Target, a serine protease inhibitor from Streptomycetaceae: MTDDDDFDLASLRSWPHLVGVDVDEARAVIEAEDPDLHVGPVPTDHDVTCDFWPDRVWLWFDPDTRLVSQTPRVG

Starting nanobody, numbered sequentially rather than by an antibody scheme: QVQLAETGGGLVQPGGARTLSCAASESISSFIEMGWYRQAPGKPRELVAEITRGGSTLYGDSLKGRFTISRDNAANTVNLQMNNLAPEDTALYYCNALSPSGGTLSLYWGQGTQVTVSS

Structure prediction before any mutation:
Amino acid sequence: MTDDDDFDLASLRSWPHLVGVDVDEARAVIEAEDPDLHVGPVPTDHDVTCDFWPDRVWLWFDPDTRLVSQTPRVG
Amino acid sequence: QVQLAETGGGLVQPGGARTLSCAASESISSFIEMGWYRQAPGKPRELVAEITRGGSTLYGDSLKGRFTISRDNAANTVNLQMNNLAPEDTALYYCNALSPSGGTLSLYWGQGTQVTVSS
Repeated sequence: MTDDDDFDLASLRSWPHLVGVDVDEARAVIEAEDPDLHVGPVPTDHDVTCDFWPDRVWLWFDPDTRLVSQTPRVG
Repeated sequence: QVQLAETGGGLVQPGGARTLSCAASESISSFIEMGWYRQAPGKPRELVAEITRGGSTLYGDSLKGRFTISRDNAANTVNLQMNNLAPEDTALYYCNALSPSGGTLSLYWGQGTQVTVSS
């Protein structure tokens, strides 16, 4: 449908208001909103696979504070 | 390893304006997105702005309208224009970048630059 060569991450669902929220609480919010999503918490000093899944949300968090550090987004 | 360096912080009067810049050790065109976040003392970090490789932007809910993120490919920087600053904008401002490399995706952060809005 769209031009896939210029895939735009900003068009995917995101949760910018969850930055700074406890990672377990943020996970619960996302899962309550859409139970079909696979939420994967990721400490900010780790890497993830460089691929795309339409039902996955990487949930980056600071391992010391356990607060979400990056805007969560589908992908 | 990608390194990010923020500049442009300092003291500013209420109602003033300031531009922050984030210089990268690699071409910014290689990142899938870059962003600005801020953290005031005693508060959690919050999104200020982000910009994708394709040029689309997203702003924090309470900051929309006063702040503008942009890329400057010639300078190899991502910039944050801040207008009509108020004491509640006092914070340490961080740049980040999401970088693909070798089949993995890594998140890099700068050290931050302090913006202080005097009342």

All structures and binding outcomes here are computed predictions, with no measurements behind them.

## Mutant 1

The binder's CDR3 receives p.Leu105Met and p.Leu107Ile. Leu105 packs against target Val48 and Cys50 and pairs backbones with Val48, while Leu107 rests on target Trp60 and Gln70. Predicted affinity improves greatly over the starting design, making this the running best.

Met105 keeps the old contacts, and Ile107 adds target Thr44. Reshaped hydrophobic side chains may fit better, though contacts also shift elsewhere and neither mutation is tested alone.

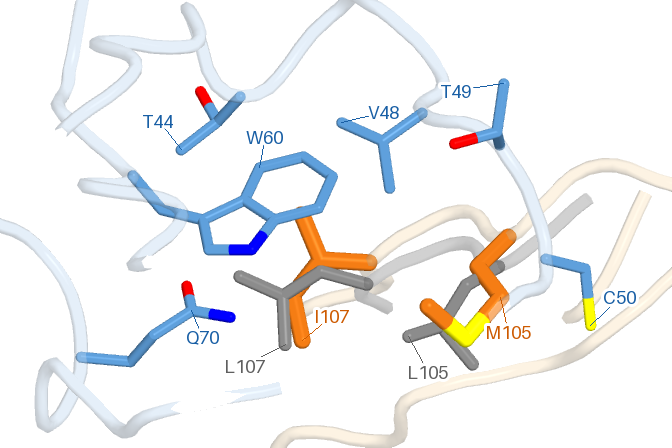
p.Leu105Met and p.Leu107Ile near Val48, Cys50 and Trp60, with old side chains gray, new ones orange and target residues blue. Only one of the repeated predictions is pictured each time, with dashes for its possible hydrogen bonds; a bond that most other predictions lack is treated as absent in the text.

## Mutant 2

This mutant combines p.Thr57Ile in CDR2 with p.Thr104Ile in CDR3. Thr57 grazes target Leu9, and Thr104 lies against target Asp47. The predicted effect is much weaker binding, so both are dropped.

Ile57 finds no steady partner, Ile104 still touches Asp47, and binder Ile107 loses target Thr44. These small shifts leave the decline unexplained.

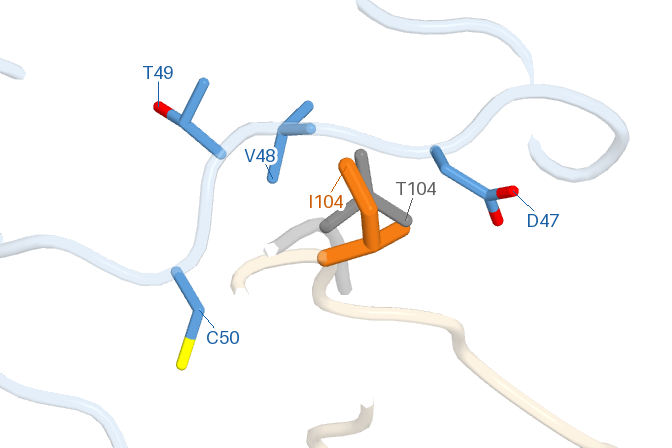
p.Thr104Ile beside target Asp47 and Val48.

## Mutant 3

Next, p.Met105Lys replaces the side chain lying on target Val48 and Cys50. Predicted affinity decreases sharply from the running best, and Met105 stays.

No reliable binding arrangement emerges. Lysine is flexible like methionine, but its charge is probably costly to bury against nonpolar residues.

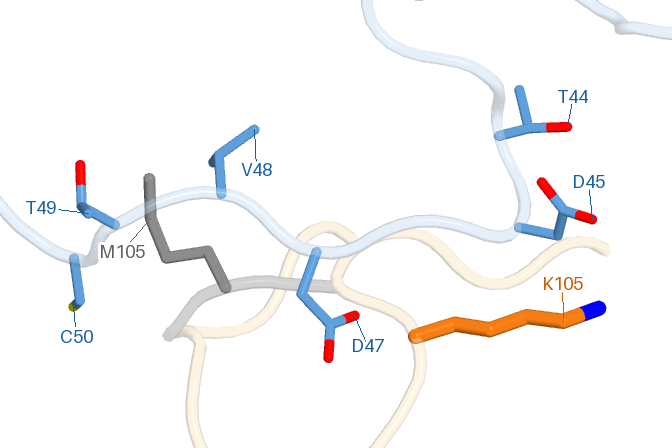
p.Met105Lys overlaid on the earlier pose, near target Val48 and Cys50.

## Mutant 4

Here p.Ser56Asp in CDR2 accompanies p.Thr104Ser. Ser56 hydrogen-bonds to target Asp8 and the Leu9 backbone, while Thr104 touches target Asp47. In the model, binding appears greatly diminished, and neither is kept.

Asp56 loses both hydrogen bonds and brings a negative charge close to Asp8. Repulsion is plausible, although Ser104, still touching Asp47, may contribute.

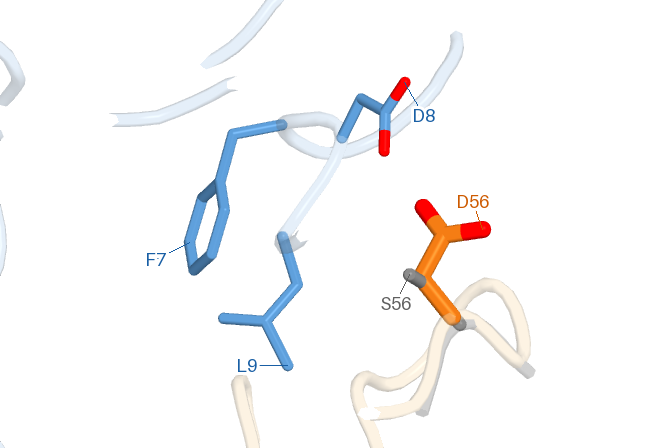
p.Ser56Asp beside target Asp8 and Leu9.

## Mutant 5

The mutations p.Met105Leu and p.Ile107Asn alter the residues contacting target Val48 and Cys50, and target Thr44, Trp60 and Gln70, respectively. The pair is predicted to be roughly affinity-neutral, leaving the running best unchanged.

Leu105 loses Cys50. Asn107 gives up Thr44 but keeps Trp60 and hydrogen-bonds to Gln70. New polar contacts may offset lost packing, suggesting that position 107 need not be hydrophobic.

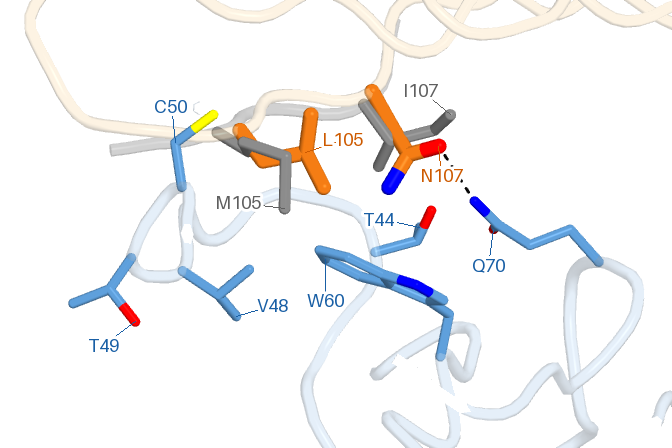
p.Met105Leu and p.Ile107Asn near target Val48, Trp60 and Gln70.

## Mutant 6

In CDR1, p.Glu33Tyr replaces a salt-bridge partner of target Arg73, while in CDR3, p.Ser106Asn replaces a hydrogen-bond partner of target Asp47. Against the running best, this mutant loses on predicted affinity and is discarded.

Asn106 preserves its bond, and Tyr33 touches target Leu9 and hydrogen-bonds to Gln70. These contacts may not repay the lost salt bridge, though the mutations' effects are inseparable.

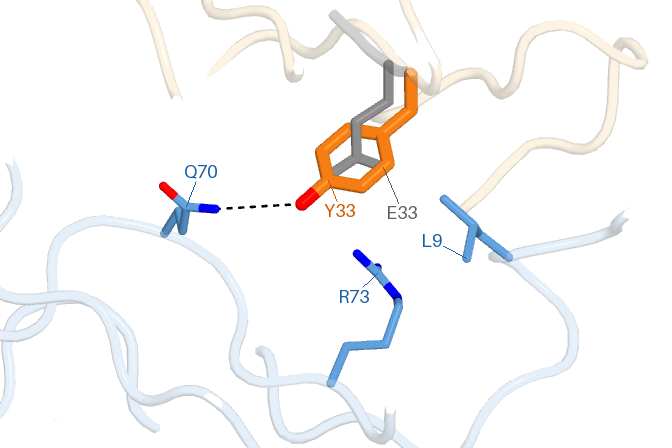
p.Glu33Tyr among target Leu9, Gln70 and Arg73.

## Mutant 7

This mutant carries p.Glu50Arg in CDR2 and p.Gly103Leu in CDR3. Glu50 touches target Leu9 and forms a salt bridge with Arg73, and Gly103 pairs backbones with target Cys50. Computed affinity falls far below the running best, so neither stays.

The complex cannot be modelled with confidence. Facing Arg73 with another arginine probably turns attraction into repulsion, while the role of Leu103 is unknown.

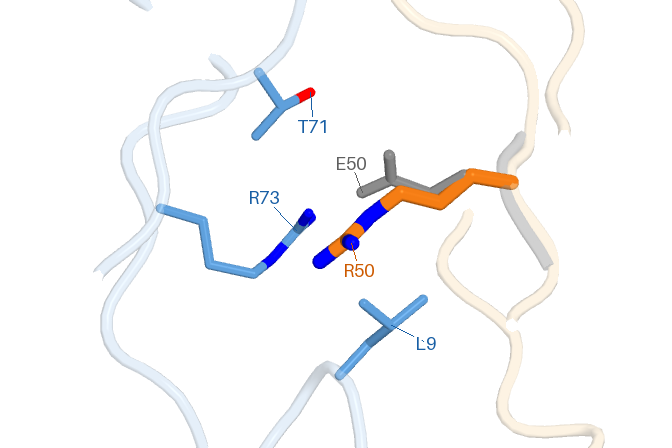
p.Glu50Arg overlaid on the earlier pose, near target Arg73.

## Mutant 8

Now p.Thr57Val, at a marginal contact with target Leu9, joins p.Met105Arg, over target Val48 and Cys50. Binding is expected to get much weaker, and both are rejected.

The binder's placement is uncertain. The result with lysine points to charge at 105 as the problem, without clearing Val57.

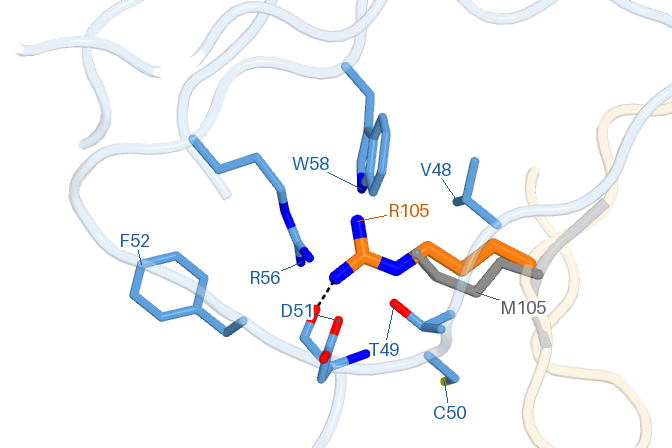
p.Met105Arg near target Val48, Cys50 and Phe52.

## Mutant 9

In CDR2, p.Thr52Leu changes a residue nestled against target Phe7 and Leu9. Relative to the running best, predicted affinity decreases, so Thr52 remains.

Leu52 only brushes target Arg73, and binder Ser56 loses its hydrogen bonds to target Asp8 and Leu9. The larger side chain may push this loop off its site.

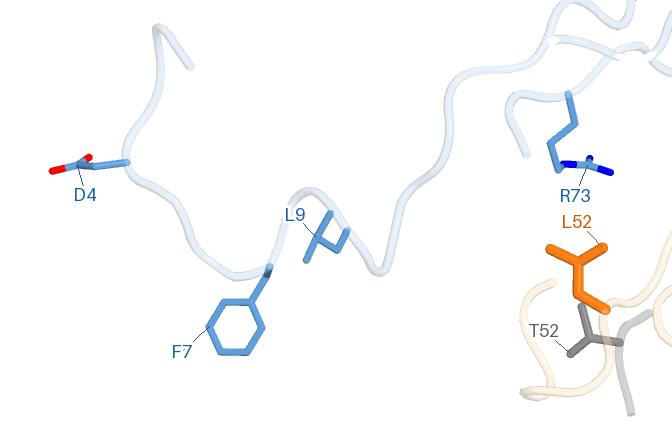
p.Thr52Leu near target Phe7, Leu9 and Arg73.

## Mutant 10

Also in CDR2, p.Leu58Phe replaces a residue packed against target Leu9. With this mutation, modelled binding appears much diminished, and Leu58 is retained.

No dependable pose is found. A rigid aromatic ring may fit poorly where leucine sits.

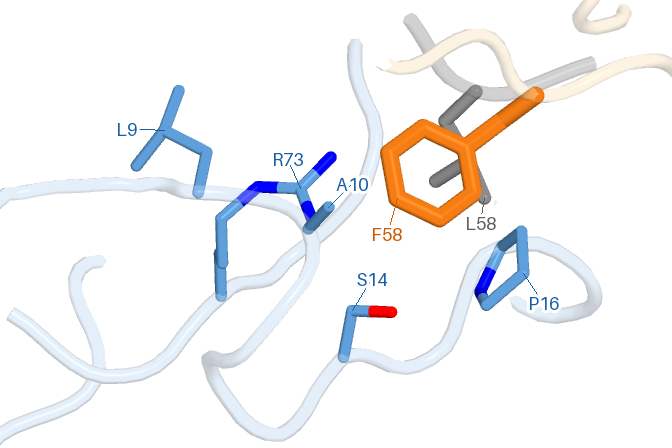
p.Leu58Phe near target Leu9 and Pro16.

## Mutant 11

CDR3 takes p.Gly103Gln and p.Ile107Tyr. Gly103 pairs backbones with target Cys50, and Ile107 contacts target Thr44, Trp60 and Gln70. The combination is predicted to enhance affinity and becomes the running best.

Gln103 preserves the backbone bond, Tyr107 keeps Trp60 and Gln70, and binder Trp109 gains Gln70. An aromatic ring may suit Trp60, and glutamine may stiffen the loop, but neither can be credited individually.

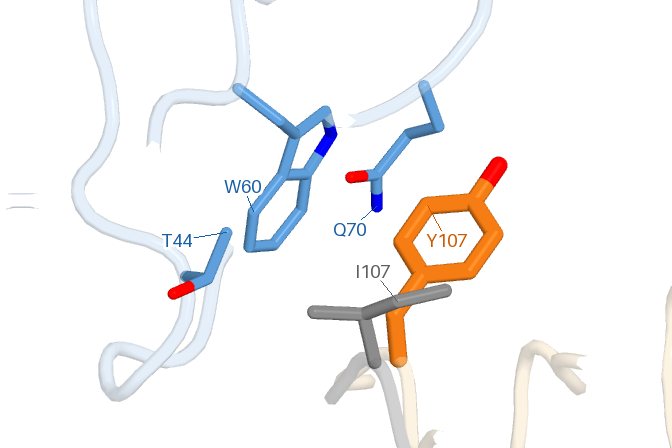
p.Ile107Tyr beside target Trp60 and Gln70.

## Mutant 12

Here p.Leu58Tyr is paired with p.Pro100Met in CDR3. Leu58 rests on target Leu9, and Pro100 skims target Cys50. The mutant loses heavily to the running best on computed affinity and is set aside.

The binder docks differently, with Tyr58 on target Pro16 and His17, and Met100 on target Phe52. As with phenylalanine, a ring at 58 may disturb the fit, though removing proline could also reshape CDR3.

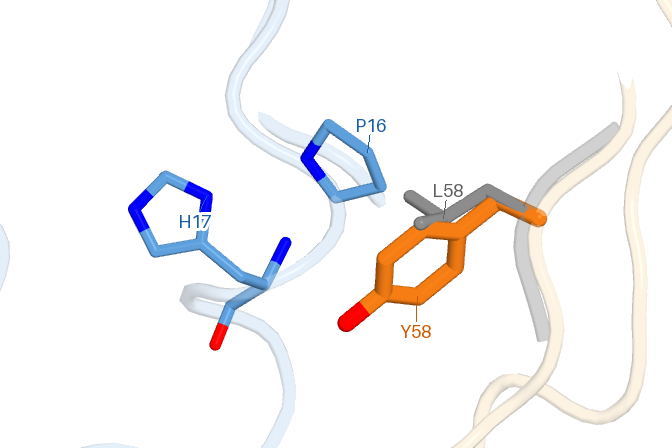
p.Leu58Tyr near target Pro16 and His17, with the old binder overlaid on the new pose.

## Mutant 13

On its own, p.Ser106Tyr replaces the serine that hydrogen-bonds to target Asp47. The prediction is a decline from the running best, so it is not adopted.

Tyr106 spreads across target Asp45, His46 and Asp47 and bonds to the Thr44 backbone. Broader contact need not help: the ring may cover acidic groups without compensating their charge.

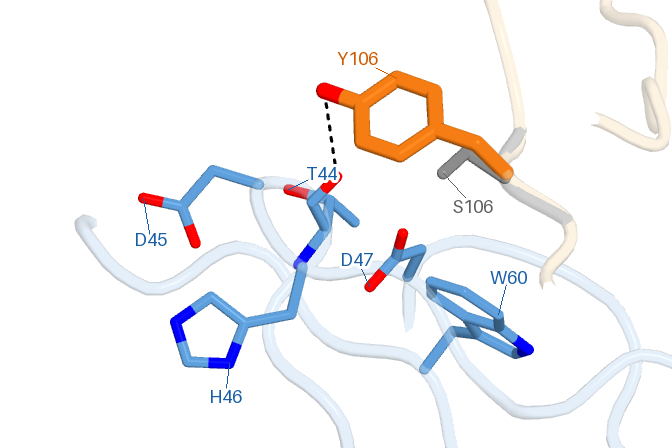
p.Ser106Tyr along target Thr44 to Asp47.

## Mutant 14

This mutant combines p.Ile32Tyr in CDR1 with p.Gln103Ser. Ile32 touches target Phe7, and Gln103 pairs backbones with target Cys50. The computed effect is weaker binding, and neither is carried forward.

Ser103 keeps the backbone bond, but Tyr32 moves to Cys50, and binder Ser56 and Leu58 let go of target Leu9. Loosening there may explain the decline, whichever mutation causes it.

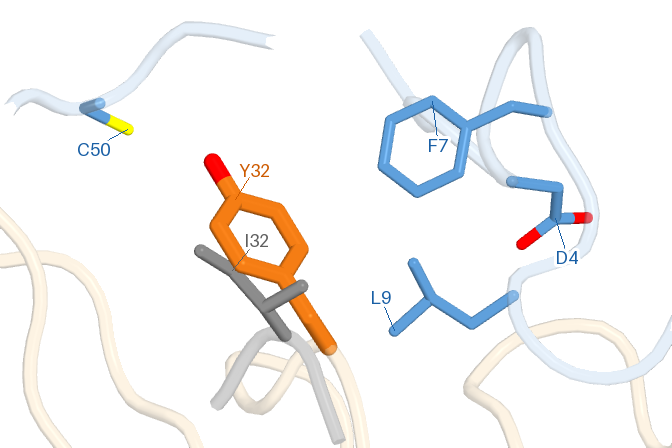
p.Ile32Tyr near target Phe7 and Cys50.

## Mutant 15

CDR3 receives p.Thr104His and p.Ser106Asp. Thr104 lies against target Asp47 and Val48, and Ser106 hydrogen-bonds to Asp47. Predicted affinity decreases steeply, leaving the running best in place.

The model settles on no trustworthy arrangement. Asp106 would probably be repelled by Asp47, though His104 could share responsibility.

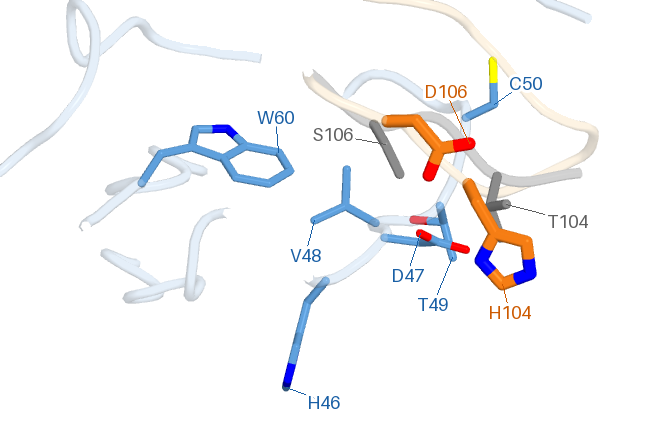
p.Thr104His and p.Ser106Asp overlaid on the earlier pose, near target Asp47 and Val48.

## Mutant 16

Next come p.Ser106Met, at the hydrogen bond to target Asp47, and p.Tyr107Asp, over target Trp60 and Gln70. Modelled binding appears severely diminished, and both are dropped.

The pose is unresolved. Methionine cannot replace serine's hydroxyl, and aspartate would put a charge against Trp60, so either could be costly.

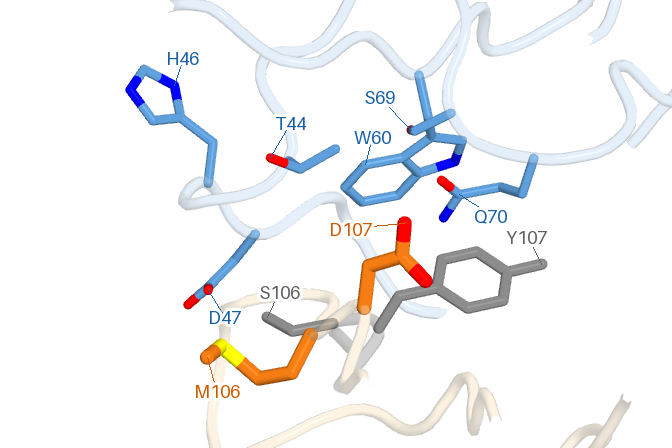
p.Ser106Met and p.Tyr107Asp overlaid on the earlier pose, near target Asp47 and Trp60.

## Mutant 17

Alone, p.Thr104Tyr enlarges the residue touching target Asp47 and Val48. It is predicted to be about affinity-neutral, and Thr104 stays.

Tyr104 retains both contacts and adds target Thr49. The position seems to have room for bulk without rewarding it.

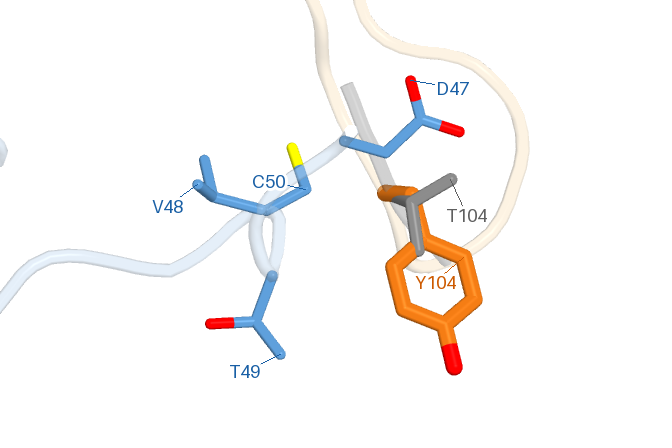
p.Thr104Tyr beside target Asp47, Val48 and Thr49.

## Mutant 18

With p.Ser106Arg, a long, basic side chain replaces the serine bonded to target Asp47. This mutant wins on predicted affinity and becomes the running best.

Arg106 lies against target Asp45 and Asp47 and hydrogen-bonds to the Asp45 backbone, while binder Trp109 gains a bond to target Thr44. No salt bridge is modelled, but positive charge plausibly suits this acidic loop, an advantage tyrosine lacks.

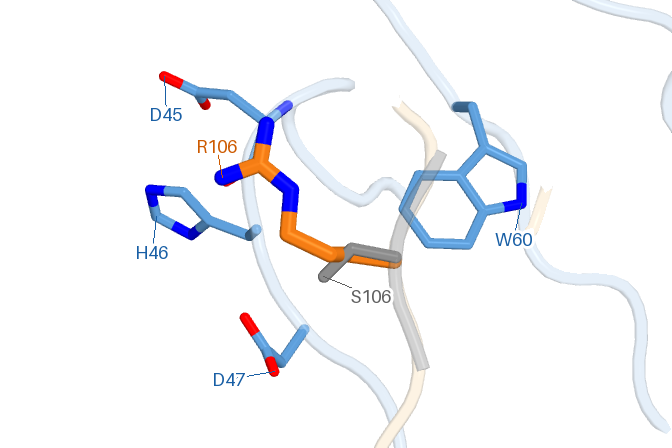
p.Ser106Arg beside target Asp45 and Asp47.

## What this target wants

The overall best carries p.Gly103Gln, p.Leu105Met, p.Ser106Arg and p.Leu107Tyr. It has a confidently modelled interface and is predicted to bind far better than the starting design.

Final sequence: QVQLAETGGGLVQPGGARTLSCAASESISSFIEMGWYRQAPGKPRELVAEITRGGSTLYGDSLKGRFTISRDNAANTVNLQMNNLAPEDTALYYCNALSPSGQTMRYYWGQGTQVTVSS

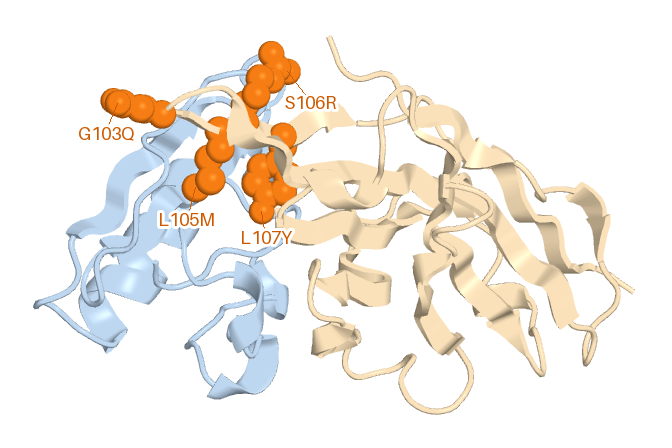
The final complex, with the target pale blue, the binder pale orange and changed side chains as orange spheres.

The predictions favor a CDR3 whose positions 103 and 105 pair backbones with target Cys50 and Val48. They favor methionine or leucine at 105, arginine at 106 beside the acidic loop, and an uncharged residue at 107 against target Trp60, tyrosine in the best design.

In CDR2, they favor keeping Glu50 opposite target Arg73, and compact Thr52, Ser56 and Leu58 around target Phe7 to Leu9. The framework also contributes: binder Tyr37 hydrogen-bonds to target Thr71, and Trp109 rests on target Ser69 and Gln70.

They disfavor positive charge at 105, leucine at 52, tyrosine at 106 and aromatic rings at 58. On weaker evidence from paired mutations, they also discourage aspartate at 56, 106 or 107, and removing either glutamate, at 33 or 50, near target Arg73.